Scientist: The target is a bacterial DUF4288 domain-containing protein: MIYRVTARFKPATAGELRRRLDDGTIAAQQPDGQEMVDSLRRAVVKDDGEVMWSERCYCQPPLTHERATILDHYFNDLTTEAIEDYQEYDGRPFMDYLDALVETPTARSDAT

The starting nanobody, numbered sequentially along its chain, is: EVQLVESGGGLVQPGGSLRLSCAASGFKNFSFVVIGWVRRAPGKGEELVAYIVPLVGDTWYADSVKGRFTISADISKNTAYLQMNSLRVEDTAVYYCARVRLLGEDEVELAYWGQGTLVTVSS

The predicted pose of the binder on its target:
């Protein structure tokens, strides 16, 4: 089944999640770690802070294993709804939000 | 160019209140930017006092100020605020507005470069 997933991200965990999306530790996780990574990379964040994506899951209840091992560490209030196919949602890229939370741009001081 | 400009410091008595402002400019998306306050007292190192994630309103406070200080943001004005209540002599410091980089639950990096705003708590 394909599910629409909605959740509230925990910003203090951004550094850990951002690294783990790239370092293979989530992707290698059975049964569907790569599906989780691919799905989170398509996620959007809404203006109210809600994060939304679509994800394939064969579990009953949906995402049970992924929540216990990964998603509940990074997200609160996770909900799912069965849908017919993958969806692209309106919003700002969640990857852009993660990048902004973990990166500090160089800035010039005006203290003279 | 990114700028963070602090204001609102001054002299107050113990138990008093003060509100600091941080006007931000040059950010592509202020709601994504974690803003915080860092203070430096004479003879002391830097201390991260609080931060806010404006998009979601999540906040963090150092134990030394928890319950007394409140950080907030007005996204429409690109401004963060620090409401300081029940001020103590120990809160005397120069307060800097900082960009906060979240590295993990217990790890942050700070970038600040303004002149700061002086808060003096004295009878």
């Amino acid at each position: 089944m394909i599910y629409r997933v909605t959740a509230r991200f925990k910003p203090a965990t951004a550094g850990e999640l951002r690294r783990r999306l790239d370092d293979g530790t989530i992707a290698a996780q059975q049964p569907d770690g790569q599906e989780m990574v691919d799905s989170l990379r398509r996620a959007v964040v809404k203006d109210d802070g809600e994060v939304m994506w679509s994800e394939r899951c064969y579990c009953q209840p949906p995402l049970t294993h992924e929540r216990a091992t990964i998603l509940d560490h990074y997200f609160n209030d996770l909900t799912t709804e069965a849908i017919e196919d993958y969806q692209e949602y309106d919003g700002r890229p969640f990857m852009d939000y993660l990048d902004a939370l973990v990166e500090t741009p160089t800035a010039r001081s005006d203290a003279t | 160019e990114v700028q963070l400009v602090e204001s609102g410091g001054g002299l107050v008595q113990p138990g008093g209140s003060l509100r600091l402002s941080c006007a931000a400019s040059g950010f592509k998306n202020f709601s994504f930017v974690v803003i915080g306050w860092v203070r430096r007292a004479p003879g002391k190192g830097e201390e991260l006092v609080a931060y806010i994630v404006p998009l979601v309103g999540d906040t963090w406070y150092a134990d030394s100020v928890k319950g007394r200080f409140t950080i907030s943001a007005d996204i429409s004005k690109n401004t963060a605020y620090l409401q300081m209540n029940s001020l103590r002599v120990e809160d005397t410091a120069v307060y800097y507005c900082a960009r906060v980089r979240l590295l993990g639950e217990d790890e942050v990096e700070l970038a600040y470069w303004g002149q700061g705003t002086l808060v003096t708590v004295s009878s």

All structures and outcomes here are computed predictions, untested by experiment.

The first trial is L102F in the binder's CDR3, where leucine rests against target P11 and shares a backbone hydrogen bond with target L101. Would dropping this edit mean missing a better binder?

Colleague: No, drop it; predicted binding declines. No reliable placement on the target emerges, so contacts can't explain why.

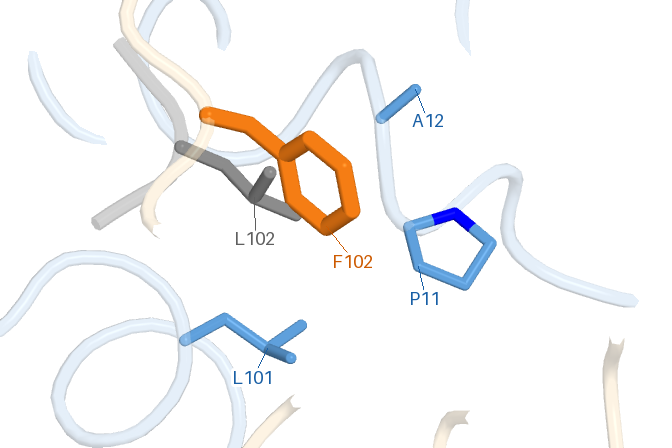
L102F, with the old side chain gray, the new one orange, and target P11, A12 and L101 blue. Here and below, any dashes link polar atoms that lie close in one sampled model; the description keeps to bonds found in a majority of the models.

Scientist: Binder F32, in CDR1, nestles among target V45, R92, D96, Y97 and A100. In CDR3, R99 meets target P105, and R101 lies along target V102 to T104. Would F32I, R99L and R101V hurt binding?

Colleague: Yes, they're predicted to hurt, and the pose is uncertain. Smaller aliphatic side chains may cover these surfaces poorly.

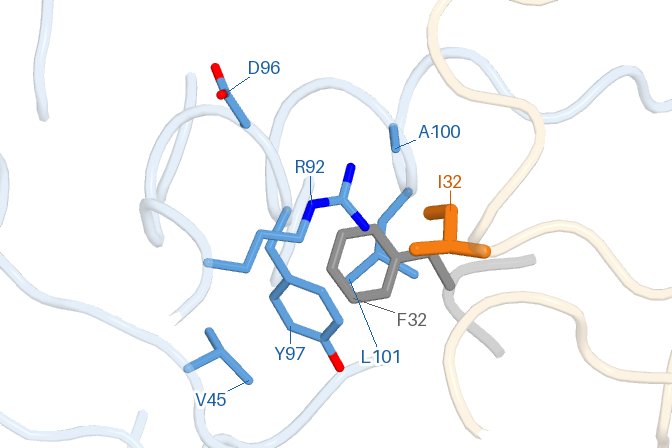
F32I beside target V45, R92, Y97 and A100.

Scientist: Binder L103 hydrogen-bonds through its backbone to target R19. Is L103R predicted to be the better binder?

Colleague: No, predicted worse. Without a dependable pose, the cause stays open.

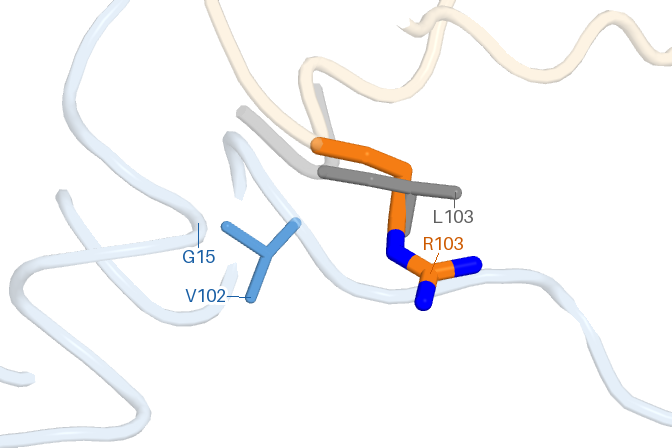
L103R beside target G15 and V102.

Scientist: Binder S31 hydrogen-bonds to target R92, while F32 and CDR2's L55 share target V45 and Y97. Explain briefly how S31G, F32Y and L55F change binding.

Colleague: They erode predicted binding and leave the pose unresolved. Glycine gives up serine's hydroxyl, and the larger side chains might crowd their shared patch.

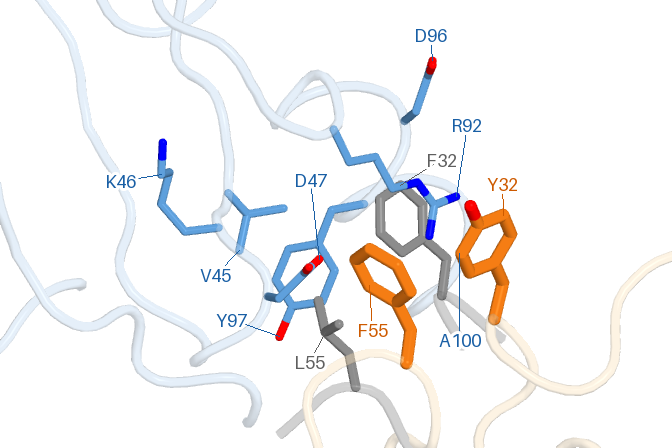
F32Y and L55F beside target V45, D47, R92 and Y97.

Scientist: Binder N29 also hydrogen-bonds to target R92. How would binding shift with N29T, plus F32Y and L55G on that same patch?

Colleague: It's expected to weaken, with no clear pose. Glycine plausibly leaves a gap where leucine covered target V45 and Y97, though no edit is isolated.

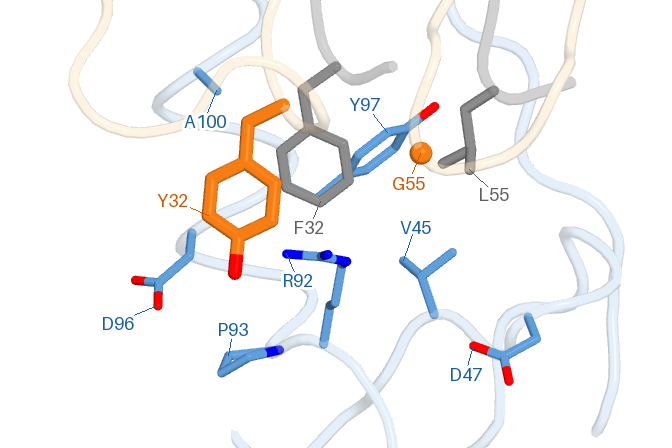
F32Y and L55G beside target V45, D47 and Y97.

Scientist: N29F, L55I and L103V replace residues touching target R92, V45 and R19, respectively. I'm tempted to drop them. Would I miss a better binder?

Colleague: No, modelled binding declines, and the placement is unreliable. Phenylalanine can't reproduce asparagine's hydrogen bond, which may contribute.

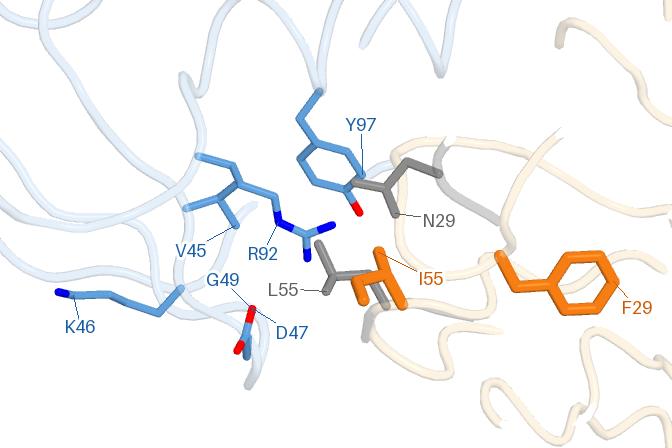
L55I and N29F overlaid on the earlier pose, near target V45, R92 and Y97.

Scientist: Would N29L, F32K and L103V hurt, given the old contacts with target R92, Y97 and R19, respectively?

Colleague: Yes, they're predicted to hurt. No convincing pose forms; perhaps burying lysine's charge near target R92 is costly.

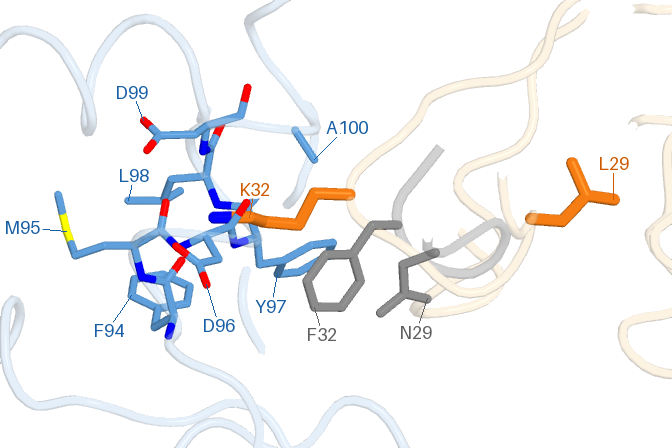
F32K and N29L overlaid on the earlier pose, near target D96, Y97 and A100.

Scientist: Binder G104 grazes target A12. Is G104F predicted to bind better when joined by F32Y and L55F, over target V45 and Y97?

Colleague: No, predicted worse, with an uncertain pose. Every edit adds bulk, and losing glycine could also restrict CDR3's shape.

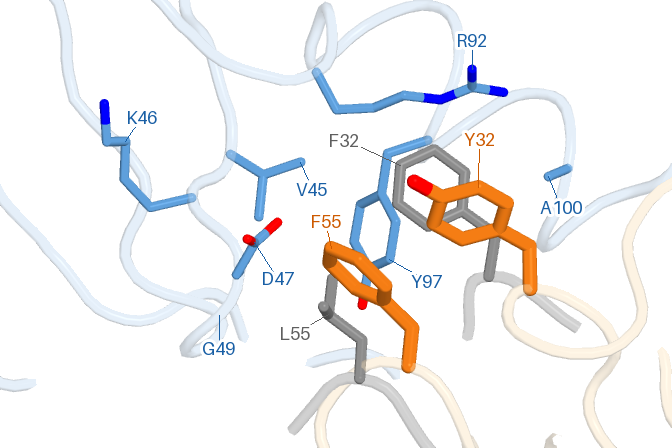
F32Y and L55F beside target V45, G49, Y97 and A100.

Scientist: In CDR2, Y51 brushes target A12 and D58 brushes target P11; binder L103 has its bond to target R19. What do Y51F, D58Y and L103P do to binding?

Colleague: They erode it in the prediction, leaving no trustworthy pose. Proline might distort CDR3. The starting sequence remains the working design.

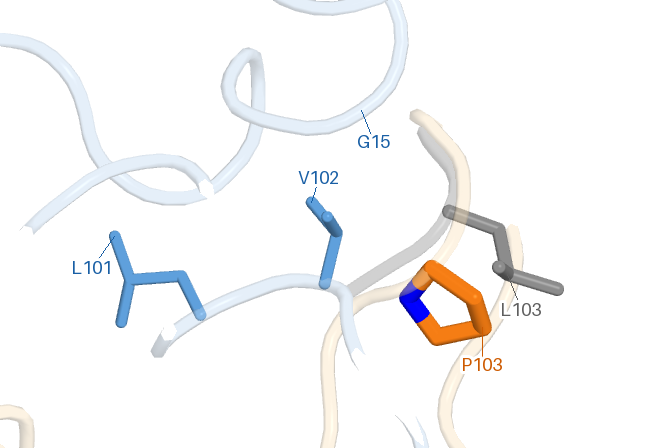
L103P beside target G15, L101 and V102.

Scientist: Binder V56, in CDR2, lightly contacts target R8, P11, G49 and Y97. How would binding shift with V56D, or, taking a separate trial first, with F32K, R101S and L103E, whose old residues contact target Y97, V102 and R19, respectively?

Colleague: With the triple edit, it's expected to weaken. The pose is unresolved, but losing both the aromatic ring and arginine's reach probably sacrifices packing.

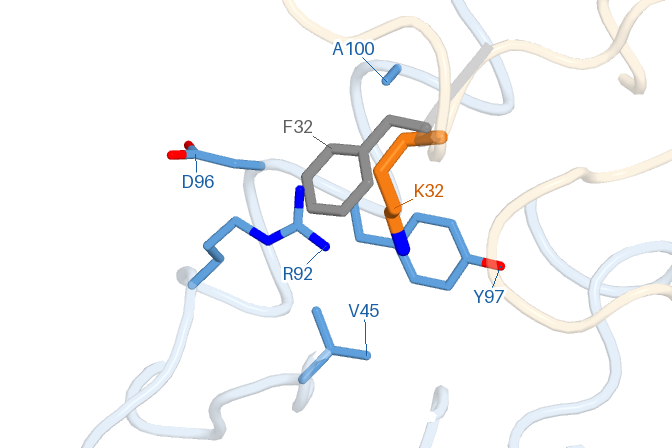
F32K overlaid on the earlier pose, near target V45, R92 and Y97.

Scientist: And V56D, replacing that loosely engaged valine? Would dropping it mean missing a better binder?

Colleague: Yes, keep it; it's predicted to bind better and becomes the working design. Aspartate only skims target R8, F9, P11, D48 and G49. Binder L102 gains packing against target A12 but loses its backbone bond, and binder R101 loses some packing. A polar residue may suit this partly charged spot, though the contacts don't clearly explain the gain.

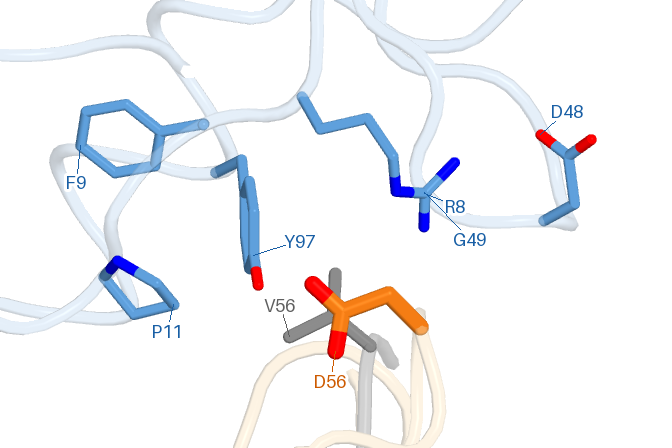
V56D beside target R8, F9, P11 and D48.

Scientist: Binder L102 now sits against target P11 and A12. Would L102F hurt here?

Colleague: Yes, it's predicted to hurt. Phenylalanine keeps those contacts and adds packing and a backbone bond with target L101. However, binder R101 loses its hold on target V102, and binder A111 on target P105. Those losses may outweigh the local gain.

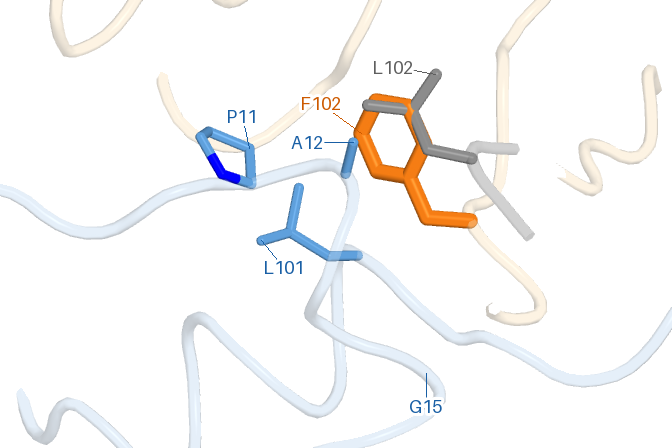
L102F beside target P11, A12, G15 and L101.

Scientist: Binder F32 and L55 still cover target V45 and Y97, while L103 just grazes target A12. Is the F32Y, L55F, L103F variant predicted to be better?

Colleague: No, predicted far worse, without a reliable pose. Crowding is again plausible, although F32Y and L55F are never tried alone.

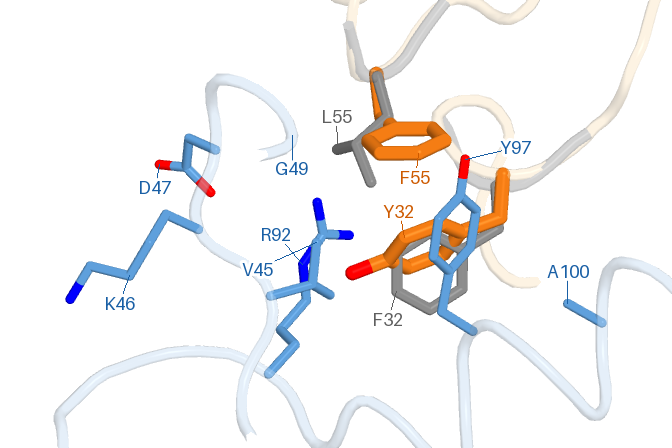
F32Y and L55F overlaid on the earlier pose, near target V45, R92 and Y97.

Scientist: Explain how L103R alone changes binding, starting from that faint contact with target A12.

Colleague: It erodes predicted binding. Arginine only brushes target G15, R19 and V102, and the binder shifts. Binder D56 gains contacts, including a salt bridge to target R8, but CDR3 loses packing against target A12 and P105, which may matter more.

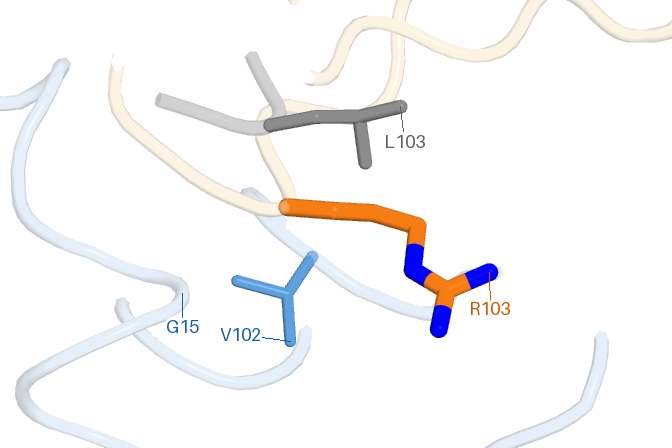
L103R near target G15 and V102.

Scientist: Binder S31 hydrogen-bonds to target R92, R99 bonds to the target backbone at A100 and E103, and G104 skims target A12. How would binding shift with S31Q, R99G and G104F?

Colleague: It's expected to weaken sharply, with no clear placement. Removing arginine's hydrogen bonds may unseat CDR3, though the other edits could contribute.

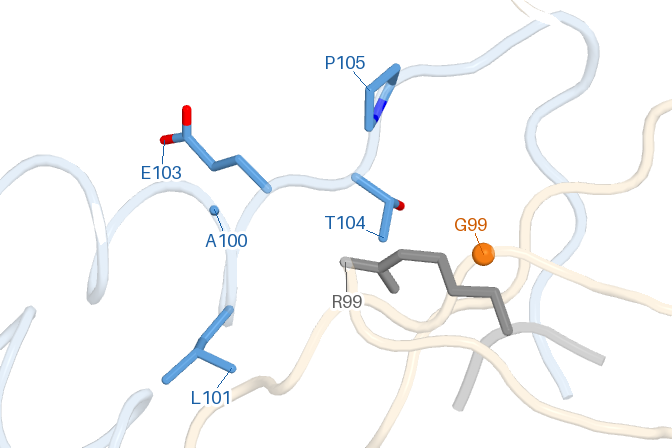
R99G beside target A100, E103 and P105.

Scientist: Binder L102 rests on target P11 and A12; binder G104 and E109 graze target A12 and P105, respectively. Would I miss a better binder by dropping L102V, G104M and E109Y?

Colleague: No, drop them; predicted binding falls steeply and the pose is uncertain. Valine may reach too little, and methionine may crowd the loop.

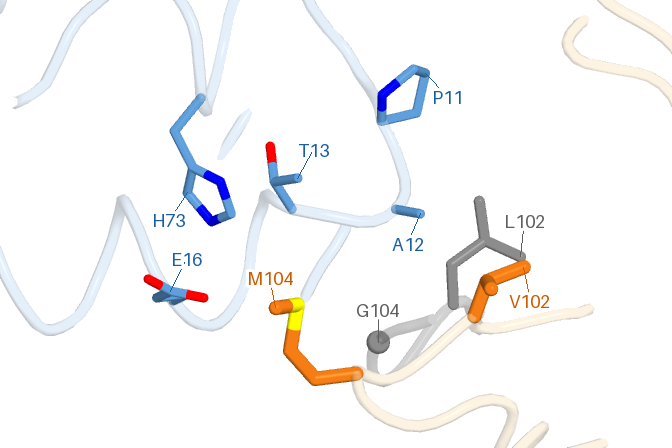
G104M and L102V overlaid on the earlier pose, near target P11, A12 and T13.

Scientist: Binder R101 hydrogen-bonds to target T104 and the V102 backbone, L102 meets target P11 and A12, and L103 brushes target A12. Would R101Y, L102F and L103R hurt?

Colleague: No, they're predicted to help greatly, and this becomes the working design. The binder shifts, laying tyrosine along target V102 through P105. Phenylalanine adds packing and a backbone bond with target L101, and arginine bonds to target V102's backbone. L102F and L103R each fare worse alone, so tyrosine may let the loop accommodate them, but R101Y isn't isolated.

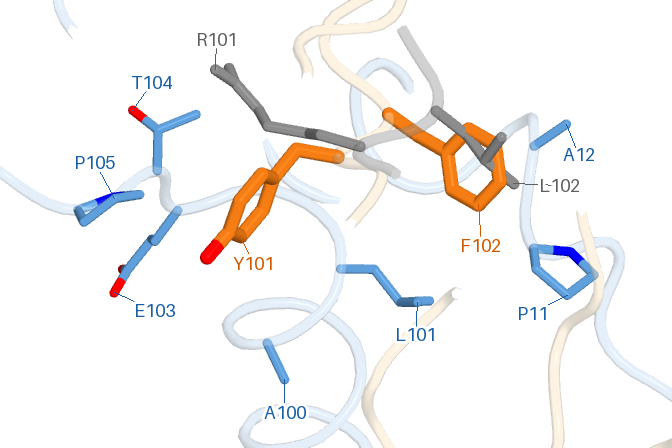
R101Y and L102F beside target P11, A12, L101, T104 and P105.

Scientist: Binder N29 now only grazes target R92, D56 skims target R8 and D48, and R103 has that bond to target V102. Is the N29D, D56N, R103L variant predicted to be better?

Colleague: Yes, predicted better, and all these edits carry forward. D29 forms a salt bridge with target R92, N56 remains lightly engaged, and L103 regains its backbone bond to target R19. The charge pairing is a plausible contributor, though the edits can't be separated.

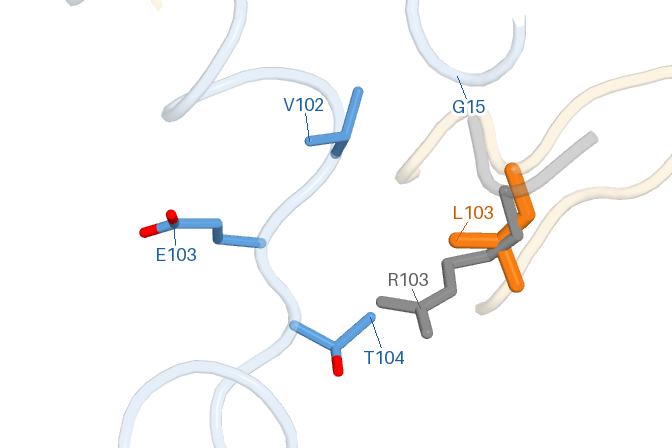
R103L beside target G15, V102, E103 and T104.

Scientist: Binder F102 sits against target P11, A12 and L101, with backbone bonds to target G15 and L101. CDR3's A111 and Y112 lean on target P105. How do F102E, A111W and Y112R change binding?

Colleague: They erode predicted binding severely, leaving no dependable pose. Charged side chains probably suit these nonpolar contacts poorly, and tryptophan may not fit.

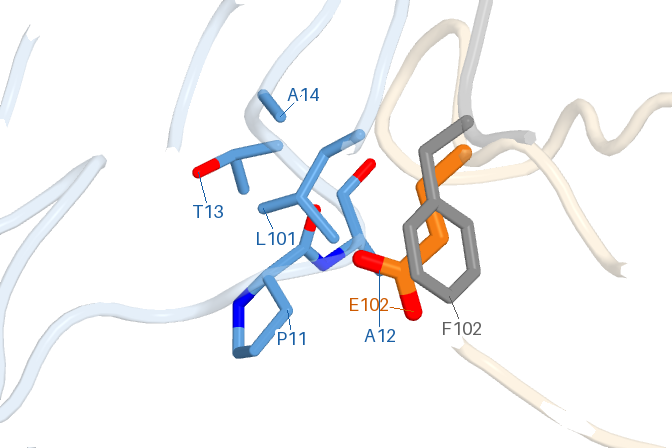
F102E overlaid on the earlier pose, near target P11, A12 and L101.

Scientist: Which design is best overall?

Colleague: The one carrying N29D, V56N, R101Y and L102F, predicted to bind far better than the start: EVQLVESGGGLVQPGGSLRLSCAASGFKDFSFVVIGWVRRAPGKGEELVAYIVPLNGDTWYADSVKGRFTISADISKNTAYLQMNSLRVEDTAVYYCARVYFLGEDEVELAYWGQGTLVTVSS

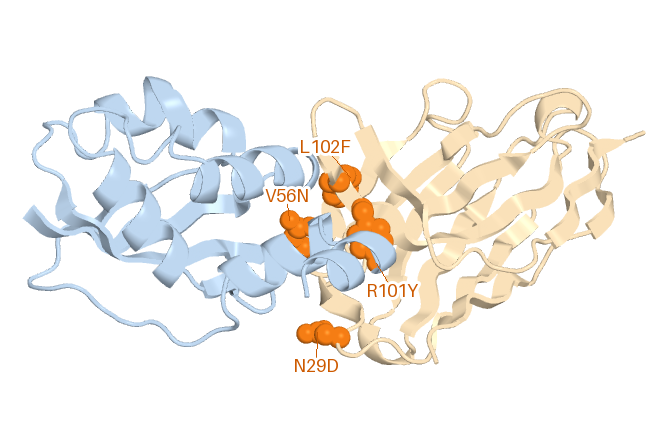
The final complex, with the target pale blue, the binder pale orange and side chains differing from the start as orange spheres.

Scientist: What does this target want from a binder?

Colleague: The predictions favor hydrophobic packing edged by polar bonds. Binder F32 and L55 cover target V45 and Y97, while binder D29 and S31 offer a negative charge and a hydroxyl to target R92. In CDR3, they favor aromatics together: Y101 along target V102 to P105, and F102 against target P11, A12 and L101. Binder R99 bonds to the target backbone, L103's backbone meets target R19, and A111 and Y112 cover target P105. Binder position 56 seems to suit a small polar residue.

They disfavor F102 without its accompanying loop changes, and L103R alone. Judging only from combined edits, they also argue against charge at binder positions 32 or 102, resizing 32 and 55, and bulk at 104.